# Substitutions in a nanobody directed at SdhE

The target was the FAD assembly factor SdhE from Rickettsiales.

Target sequence: MDQNNLKKKLLYQSTHRGCKELDIILGGFAEKFLMKLESKSTLDYQELLNAQDNDIYEWITKKKIPPKKYDTEILKEIISYNTKQHEKKL

Starting nanobody, numbered sequentially along the chain: QVQLVESGGGLVQSGDSLRLSCTASGRTSSIRAMGWYRQAPGKRRELVADINTEDDTNYADSVKGRFTISRDNTKDTVYLQMNSLKPEDTAVYYCNAVMRRTLDEYWGKGTQVTVSS

Here is the predicted structure of the unmutated complex.
Amino acid sequence: MDQNNLKKKLLYQSTHRGCKELDIILGGFAEKFLMKLESKSTLDYQELLNAQDNDIYEWITKKKIPPKKYDTEILKEIISYNTKQHEKKL
Amino acid sequence: QVQLVESGGGLVQSGDSLRLSCTASGRTSSIRAMGWYRQAPGKRRELVADINTEDDTNYADSVKGRFTISRDNTKDTVYLQMNSLKPEDTAVYYCNAVMRRTLDEYWGKGTQVTVSS
Repeated sequence: MDQNNLKKKLLYQSTHRGCKELDIILGGFAEKFLMKLESKSTLDYQELLNAQDNDIYEWITKKKIPPKKYDTEILKEIISYNTKQHEKKL
Repeated sequence: QVQLVESGGGLVQSGDSLRLSCTASGRTSSIRAMGWYRQAPGKRRELVADINTEDDTNYADSVKGRFTISRDNTKDTVYLQMNSLKPEDTAVYYCNAVMRRTLDEYWGKGTQVTVSS
């Protein structure tokens, strides 16, 4: 699968979790930054999207420490993105 | 901190070409991607093209086959070669950089491209 087709699939997955909070966080992140990611970050993001929604949410909101498998630069960037979105609402 | 300086805009006729340049300075080693956005009067700013550090490129459908983004590795510079320009390409063109880790975005001041019929 070429990188453009992979990124299109990941964009769809990011916006169609079925969980309102994750659709907003992951969808917003992906719409803005997904097409700019290098190969390693794209694959790490794909792996993150394979985790269960509750786990992803708890890692992004820092309620749980992610396992090493998911403790990647991309997860840290999503955490930063989410923090900034909350600061904008204040 | 990153600063972005655009050049190369101007007034041209339909069918002409232009080449835009954007040079980054400051903490450029942390840049994830650079690219070009444009905004016409009364429209939202839209992506035109971007390029990441692996030279992966992404183009808006409206410019594919006419515009080419490229990068000069030695000068932290990106170029947008715009061929077969049309009046609907008229806009202010902005250089953009996205940083690793923070995802902070930096923007140039923009350069006007005007394509007359």

All structures and binding outcomes described here came from computation, not experiment.

## Round 1: arginine 101 to valine

This variant was predicted to bind more tightly than the starting design, and became the incumbent. In CDR3, Arg101 had offered only a backbone hydrogen bond to the target's Glu77. Valine kept it, added another to Ser80 and packed against Glu73. The compact side chain probably let the loop settle closer.

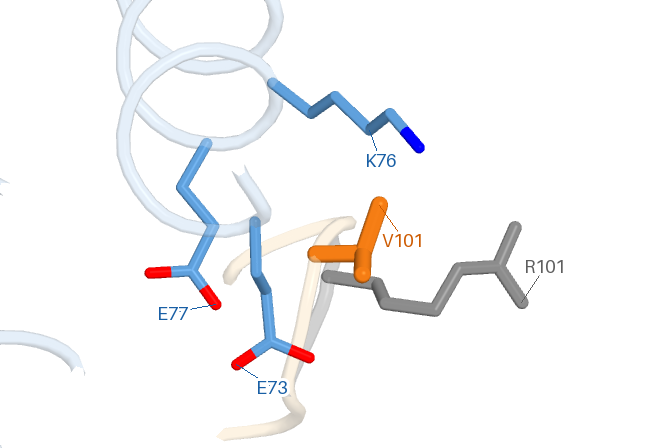
Arginine 101 to valine near target Glu73, Lys76 and Glu77, with the old side chain gray, the new one orange and target residues blue. These views use one predicted model apiece and draw its polar contacts as dashes; the description keeps to bonds found in a majority of the models.

## Round 2: leucine 103 to proline

Modelling placed this variant far below the incumbent, with no reliable bound structure. The binder's Leu103 had rested against target Phe29, Phe33 and Glu77. Proline, shorter and more rigid, probably could not reproduce that fit against the aromatic rings.

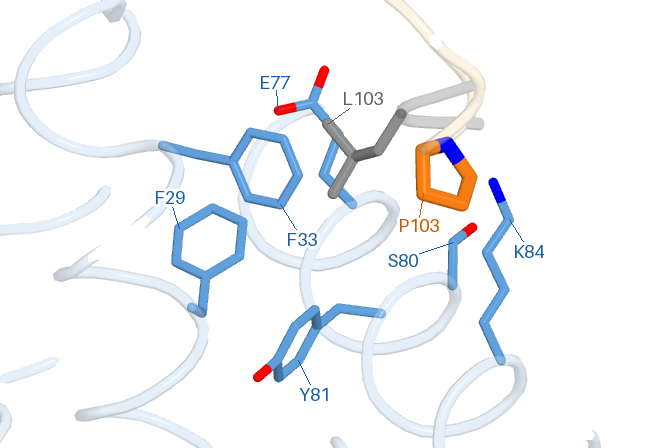
Leucine 103 to proline, laid onto the earlier pose, near target Phe29, Phe33, Glu77 and Tyr81.

## Round 3: valine 98 to isoleucine

With this substitution, the binder was expected to grip about as tightly as the incumbent. Both CDR3 side chains packed against target Phe33 and Lys36, so the extra carbon apparently fitted without adding anything. Valine was retained.

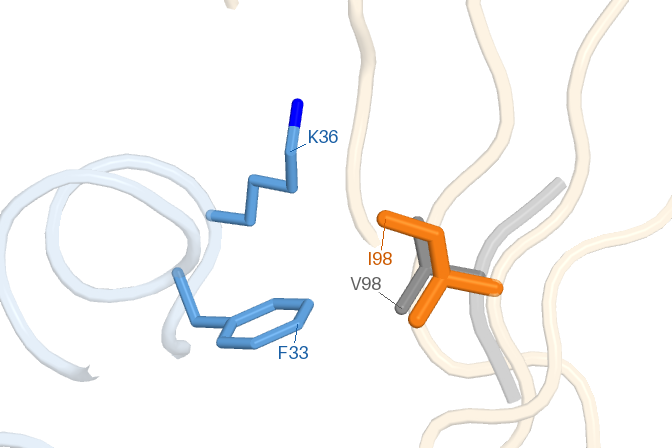
Valine 98 to isoleucine beside target Phe33 and Lys36.

## Round 4: threonine 53 to alanine and methionine 99 to isoleucine

The double variant was predicted to bind more tightly, and both substitutions were carried forward. In CDR2, Thr53 had only grazed target Glu38, whereas alanine packed against it. Neither residue at position 99 made lasting target contact.

Elsewhere, binder Arg32 gained a hydrogen bond to target Ser41 and Leu103 reached Tyr81, while binder Asn58 and Thr102 lost hydrogen bonds to Met35 and Lys84. The interface seemed to have resettled, but neither substitution could be credited alone.

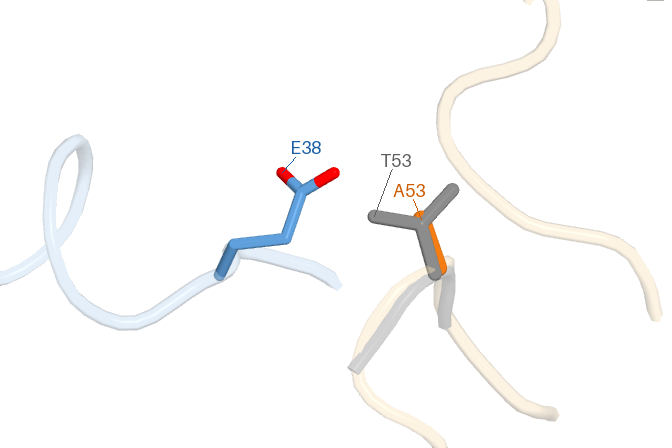
Threonine 53 to alanine beside target Glu38.

## Round 5: arginine 32 to histidine and leucine 103 to tyrosine

The computed result fell far below the incumbent, and no dependable complex emerged. In CDR1, Arg32 had formed salt bridges with target Glu38, Glu73 and Glu77, which a mostly neutral histidine would hardly maintain. Tyrosine may also have crowded the aromatic patch occupied by Leu103. Their separate effects were unresolved.

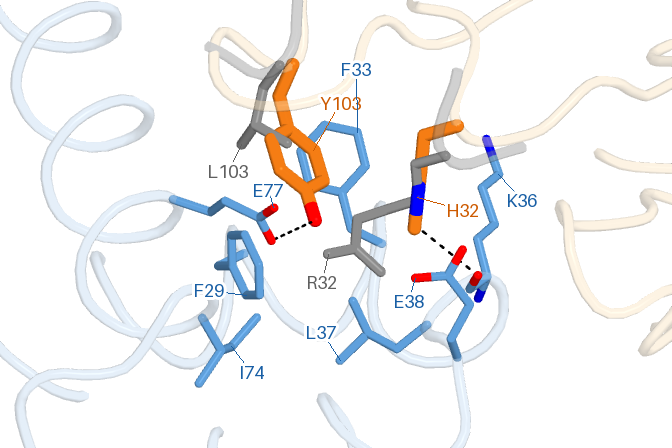
Arginine 32 to histidine and leucine 103 to tyrosine, with target residues including Phe29, Phe33, Glu38 and Glu77.

## Round 6: serine 30 to asparagine

The modelled grip was about the same as the incumbent's. Neither side chain at this CDR1 position engaged the target consistently, and serine stayed.

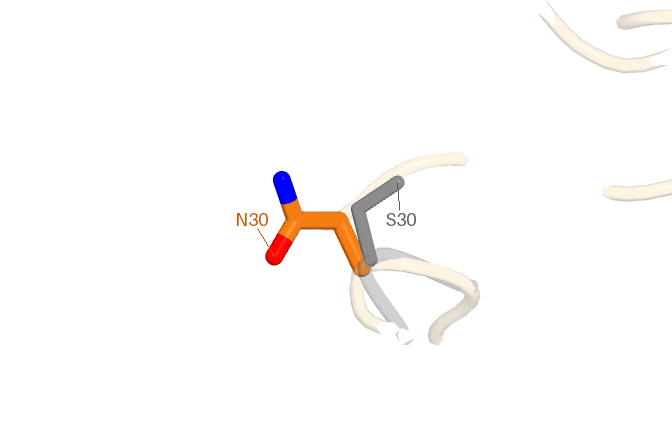
Serine 30 to asparagine, with no target residue close enough to draw.

## Round 7: threonine 102 to glutamate

This variant was expected to bind less tightly and was set aside. In CDR3, Thr102 had merely brushed target Ser80 and Lys84. Glutamate made a backbone hydrogen bond to Lys84 but no salt bridge, and the neighbouring binder Leu103 lost contact with Tyr81. The added charge may have disturbed the loop without finding a partner.

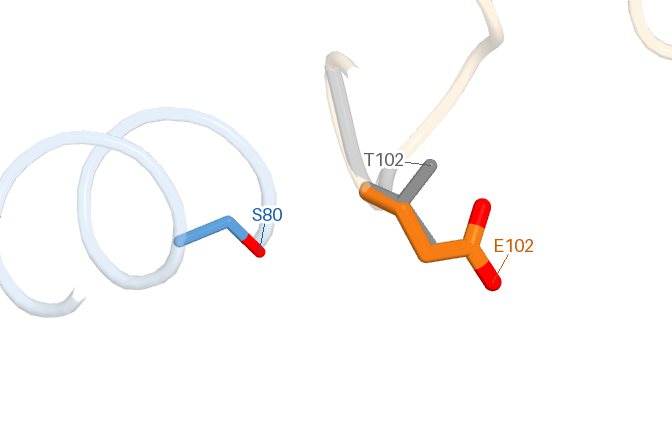
Threonine 102 to glutamate near target Ser80.

## Round 8: aspartate 50 to tyrosine and arginine 100 to lysine

Prediction put this pair far below the incumbent. Tyrosine in CDR2 packed against target Met35 and Lys36 and bonded to the Met35 backbone, but gave up the salt bridge from Asp50 to Lys36. In CDR3, lysine scarcely reached Glu38 and Glu73, both of which Arg100 had bridged. Either loss could have mattered, and keeping a positive charge had not preserved arginine's contacts.

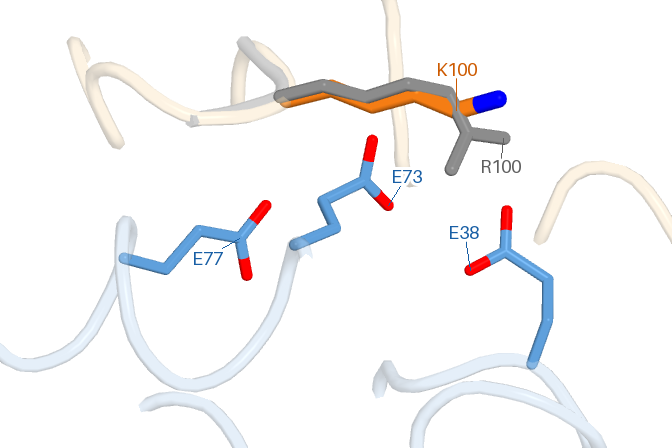
Arginine 100 to lysine near target Glu38, Glu73 and Glu77.

## Round 9: aspartate 55 to glycine

Without this CDR2 side chain, the binder was expected to hold on about as well as before. Neither residue had a persistent target contact, and the incumbent kept its aspartate.

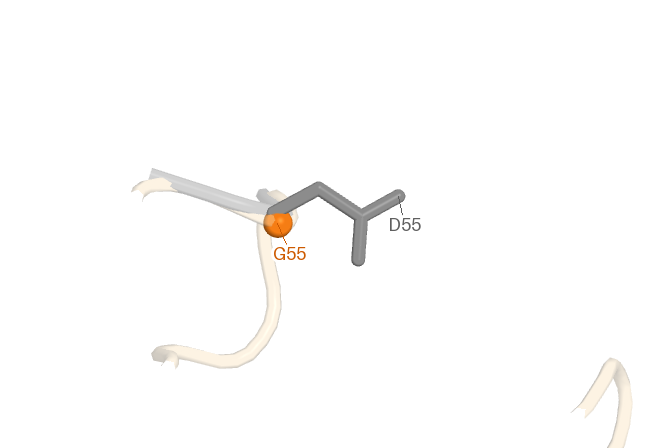
Aspartate 55 to glycine, with no target residue within drawing range.

## Round 10: arginine 100 to tyrosine and valine 101 to arginine

This variant was predicted to bind less tightly than the incumbent. Tyrosine lost the salt bridges to target Glu38 and Glu73, while arginine at 101 surrendered valine's packing on Glu73 and backbone bond to Ser80. Moving the charge one position along did not restore its pairings. Since the pair also reversed round 1, tyrosine's own cost was uncertain.

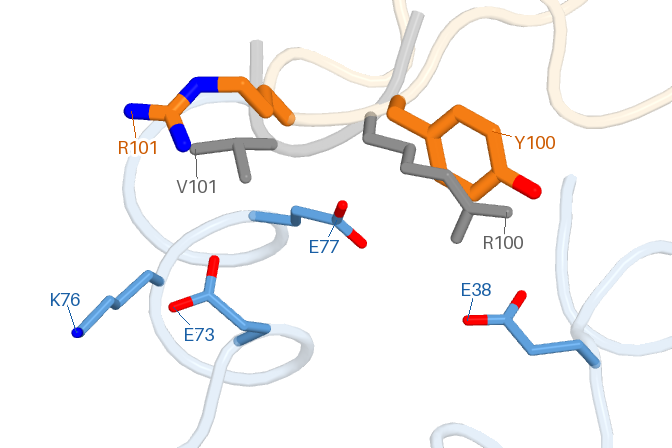
Arginine 100 to tyrosine and valine 101 to arginine near target Glu38, Glu73, Lys76 and Glu77.

## Round 11: asparagine 52 to glutamate

Modelling ranked this substitution far below the incumbent and found no convincing binding mode. In CDR2, Asn52 had hydrogen-bonded to the backbone of target Lys36 and Leu37. Glutamate was longer, lacked the amide's hydrogen-bond donor and brought negative charge near target Glu38, any of which could have spoiled the fit.

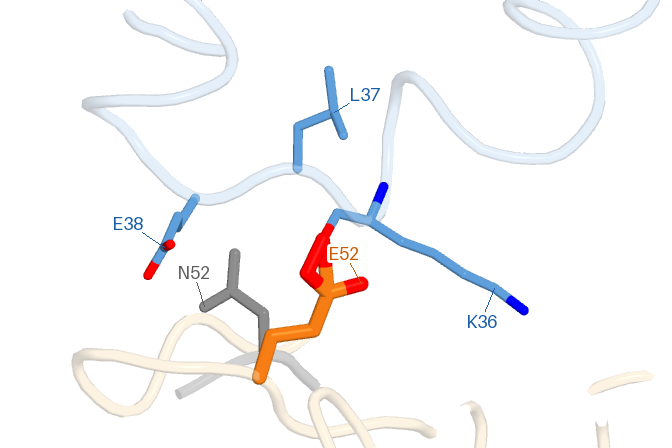
Asparagine 52 to glutamate beside target Lys36, Leu37 and Glu38.

## Round 12: aspartate 50 to arginine and leucine 103 to phenylalanine

The predicted grip was far looser, with no trustworthy placement on the target. Arginine put a positive charge where Asp50 had paired with target Lys36, and phenylalanine enlarged the side chain facing Phe29, Phe33 and Tyr81. Repulsion and crowding were both plausible causes.

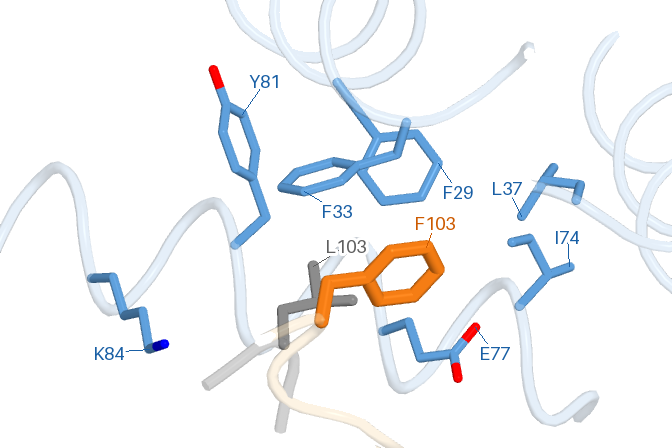
Leucine 103 to phenylalanine among target residues including Phe29, Phe33 and Tyr81.

## Round 13: arginine 32 to leucine and asparagine 52 to glycine

This variant was expected to bind less tightly than the incumbent. Leucine exchanged arginine's salt bridges for packing on target Phe33 and Lys36, and glycine lost asparagine's bonds to the target backbone. The binder shifted, gaining some polar contacts but losing the bond from its framework Tyr37 to Lys36 and the packing of its Val98 on Phe33.

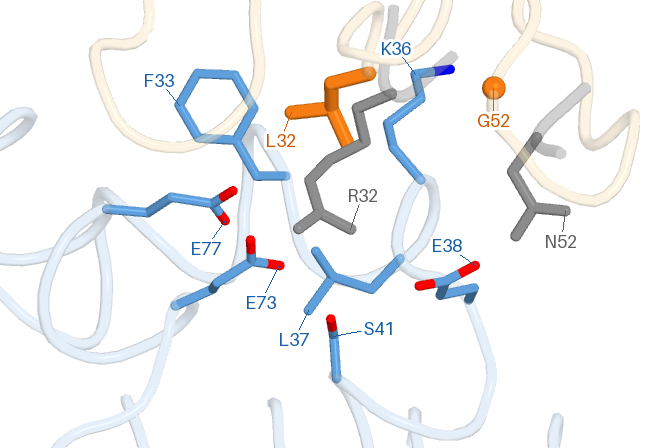
Arginine 32 to leucine and asparagine 52 to glycine, with target residues including Phe33, Lys36, Leu37 and Glu38.

## Round 14: arginine 32 to leucine

The computed result placed this single substitution above the incumbent, which it replaced. Leucine only skimmed target Lys36 and Glu77, the salt bridges from position 32 vanished, and binder Glu54 lay close to the like-charged Glu38. These contacts did not explain the gain. The comparison did, however, point to glycine 52 as the liability in round 13.

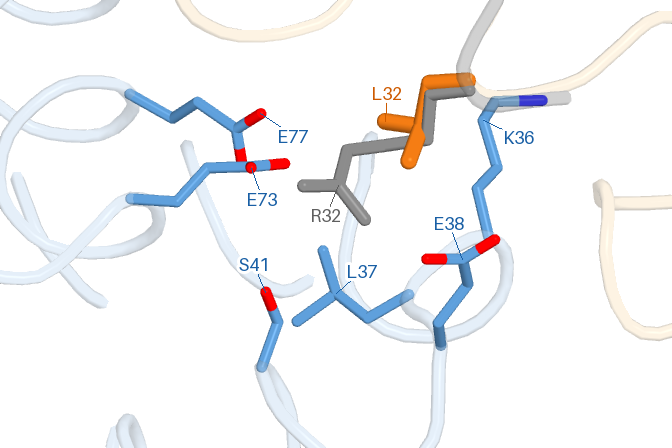
Arginine 32 to leucine, with target residues including Lys36, Glu38, Glu73 and Glu77.

## Round 15: leucine 103 to isoleucine

With this isomer in place, the binder was predicted to grip far more loosely. Isoleucine still touched target Phe33, Glu77 and Tyr81, but lost Phe29 and lay against Ser80 and Lys84. Branching nearer the backbone probably kept it from seating as leucine had, suggesting that shape mattered as well as hydrophobicity.

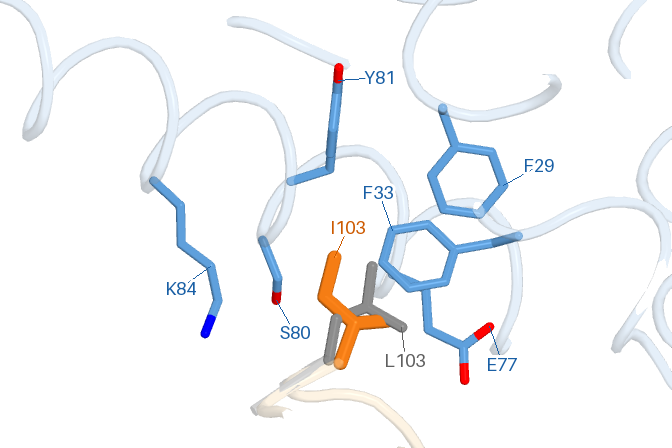
Leucine 103 to isoleucine among target Phe29, Phe33, Glu77, Ser80, Tyr81 and Lys84.

## Round 16: valine 101 to histidine

This variant was expected to bind far less tightly. Histidine gained a hydrogen bond to target Glu73 but lost the backbone bond to Ser80. Although binder Thr102 picked up backbone bonds, Arg100 lost its bridge to Glu73 and Leu103 its packing on Tyr81. Like arginine, histidine may have been too large for the loop to sit well.

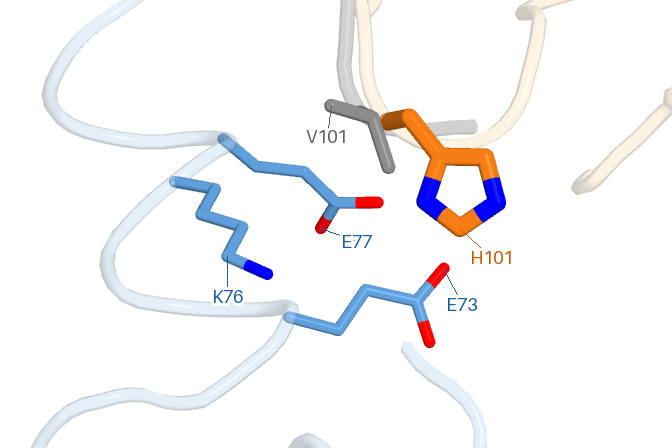
Valine 101 to histidine near target Glu73, Lys76 and Glu77.

## Round 17: alanine 33 to proline and aspartate 104 to asparagine

Prediction put the pair far below the incumbent, without a credible complex. In CDR1, Ala33 had packed against target Lys36, and in CDR3, Asp104 had formed a salt bridge with Lys84. Proline may have distorted its loop, and asparagine removed the charge, but the effects could not be separated.

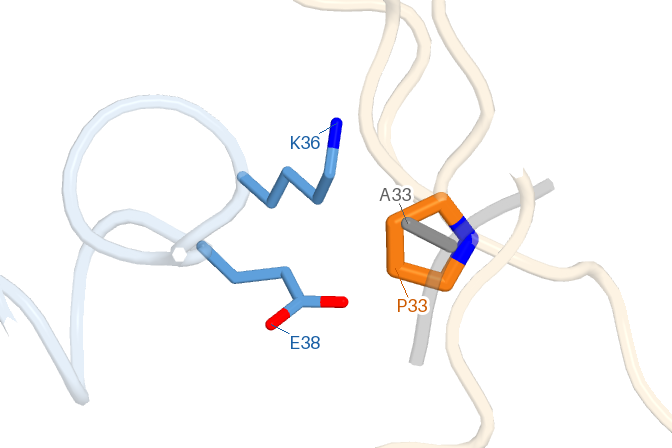
Alanine 33 to proline near target Lys36 and Glu38.

## Round 18: asparagine 52 to histidine

The modelled hold on the target was far weaker than the incumbent's. Histidine packed against target Lys36 but made neither of asparagine's bonds to the backbone, and binder Ala33 and Asn58 lost their packing. Together with glutamate and glycine, this suggested that the site needed a small, accurately placed amide.

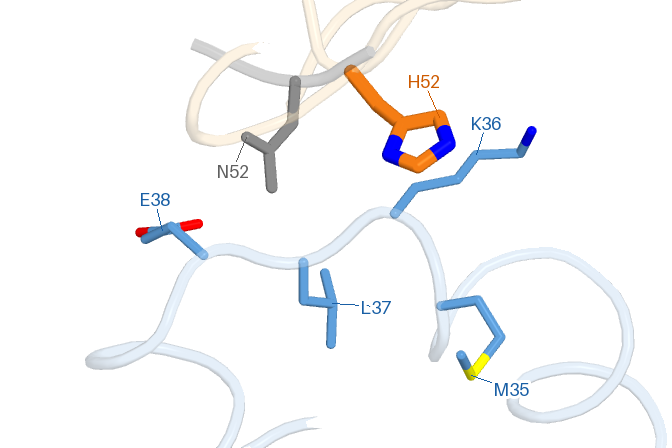
Asparagine 52 to histidine beside target Met35, Lys36, Leu37 and Glu38.

## Round 19: aspartate 50 to serine and valine 98 to glutamine

This variant was predicted to bind far less tightly. Serine lost the salt bridge to target Lys36. Glutamine kept valine's packing partners and hydrogen-bonded to that lysine, while binder Leu103 slipped from Phe29. A neutral bond may have been a poor replacement for the ion pair, though glutamine could itself have contributed.

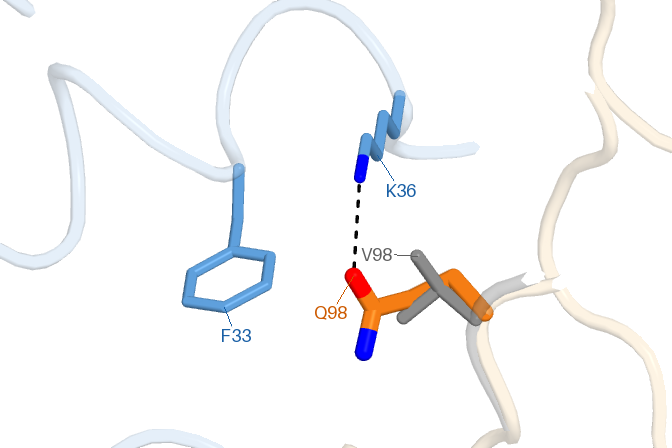
Valine 98 to glutamine beside target Phe33 and Lys36.

## What SdhE asked of a binder

The best design came from round 14 and carried Leu32, Ala53, Ile99 and Val101. It was predicted to bind far better than the starting nanobody, through a confidently modelled interface.

Final sequence: QVQLVESGGGLVQSGDSLRLSCTASGRTSSILAMGWYRQAPGKRRELVADINAEDDTNYADSVKGRFTISRDNTKDTVYLQMNSLKPEDTAVYYCNAVIRVTLDEYWGKGTQVTVSS

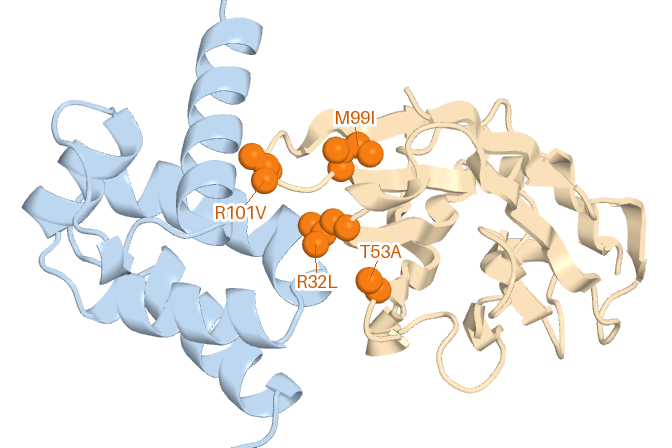
The final complex, with the target pale blue, the binder pale orange and side chains differing from the start as orange spheres.

The predictions favored leucine at binder position 103, seated against target Phe29, Phe33 and Tyr81, and asparagine at 52, bonded to the backbone of Lys36 and Leu37. Even modest changes at these two sites were costly. Compact hydrophobic residues suited CDR3, with valine at 101 and valine or isoleucine at 98.

Around this core, the favored design paired binder Asp50 with target Lys36, Arg100 with Glu38 and Glu73, Asp104 with Lys84, and Glu105 with Lys32. The first three were changed only alongside other substitutions, always unfavorably, and the last went untested. Binder positions 30 and 55 tolerated the changes tried, and 32 did better with leucine than arginine.

The models argued against bulk at 101, glutamate at 102, and any replacement tried at 52 or 103. They rewarded a well-seated loop more consistently than an added polar contact.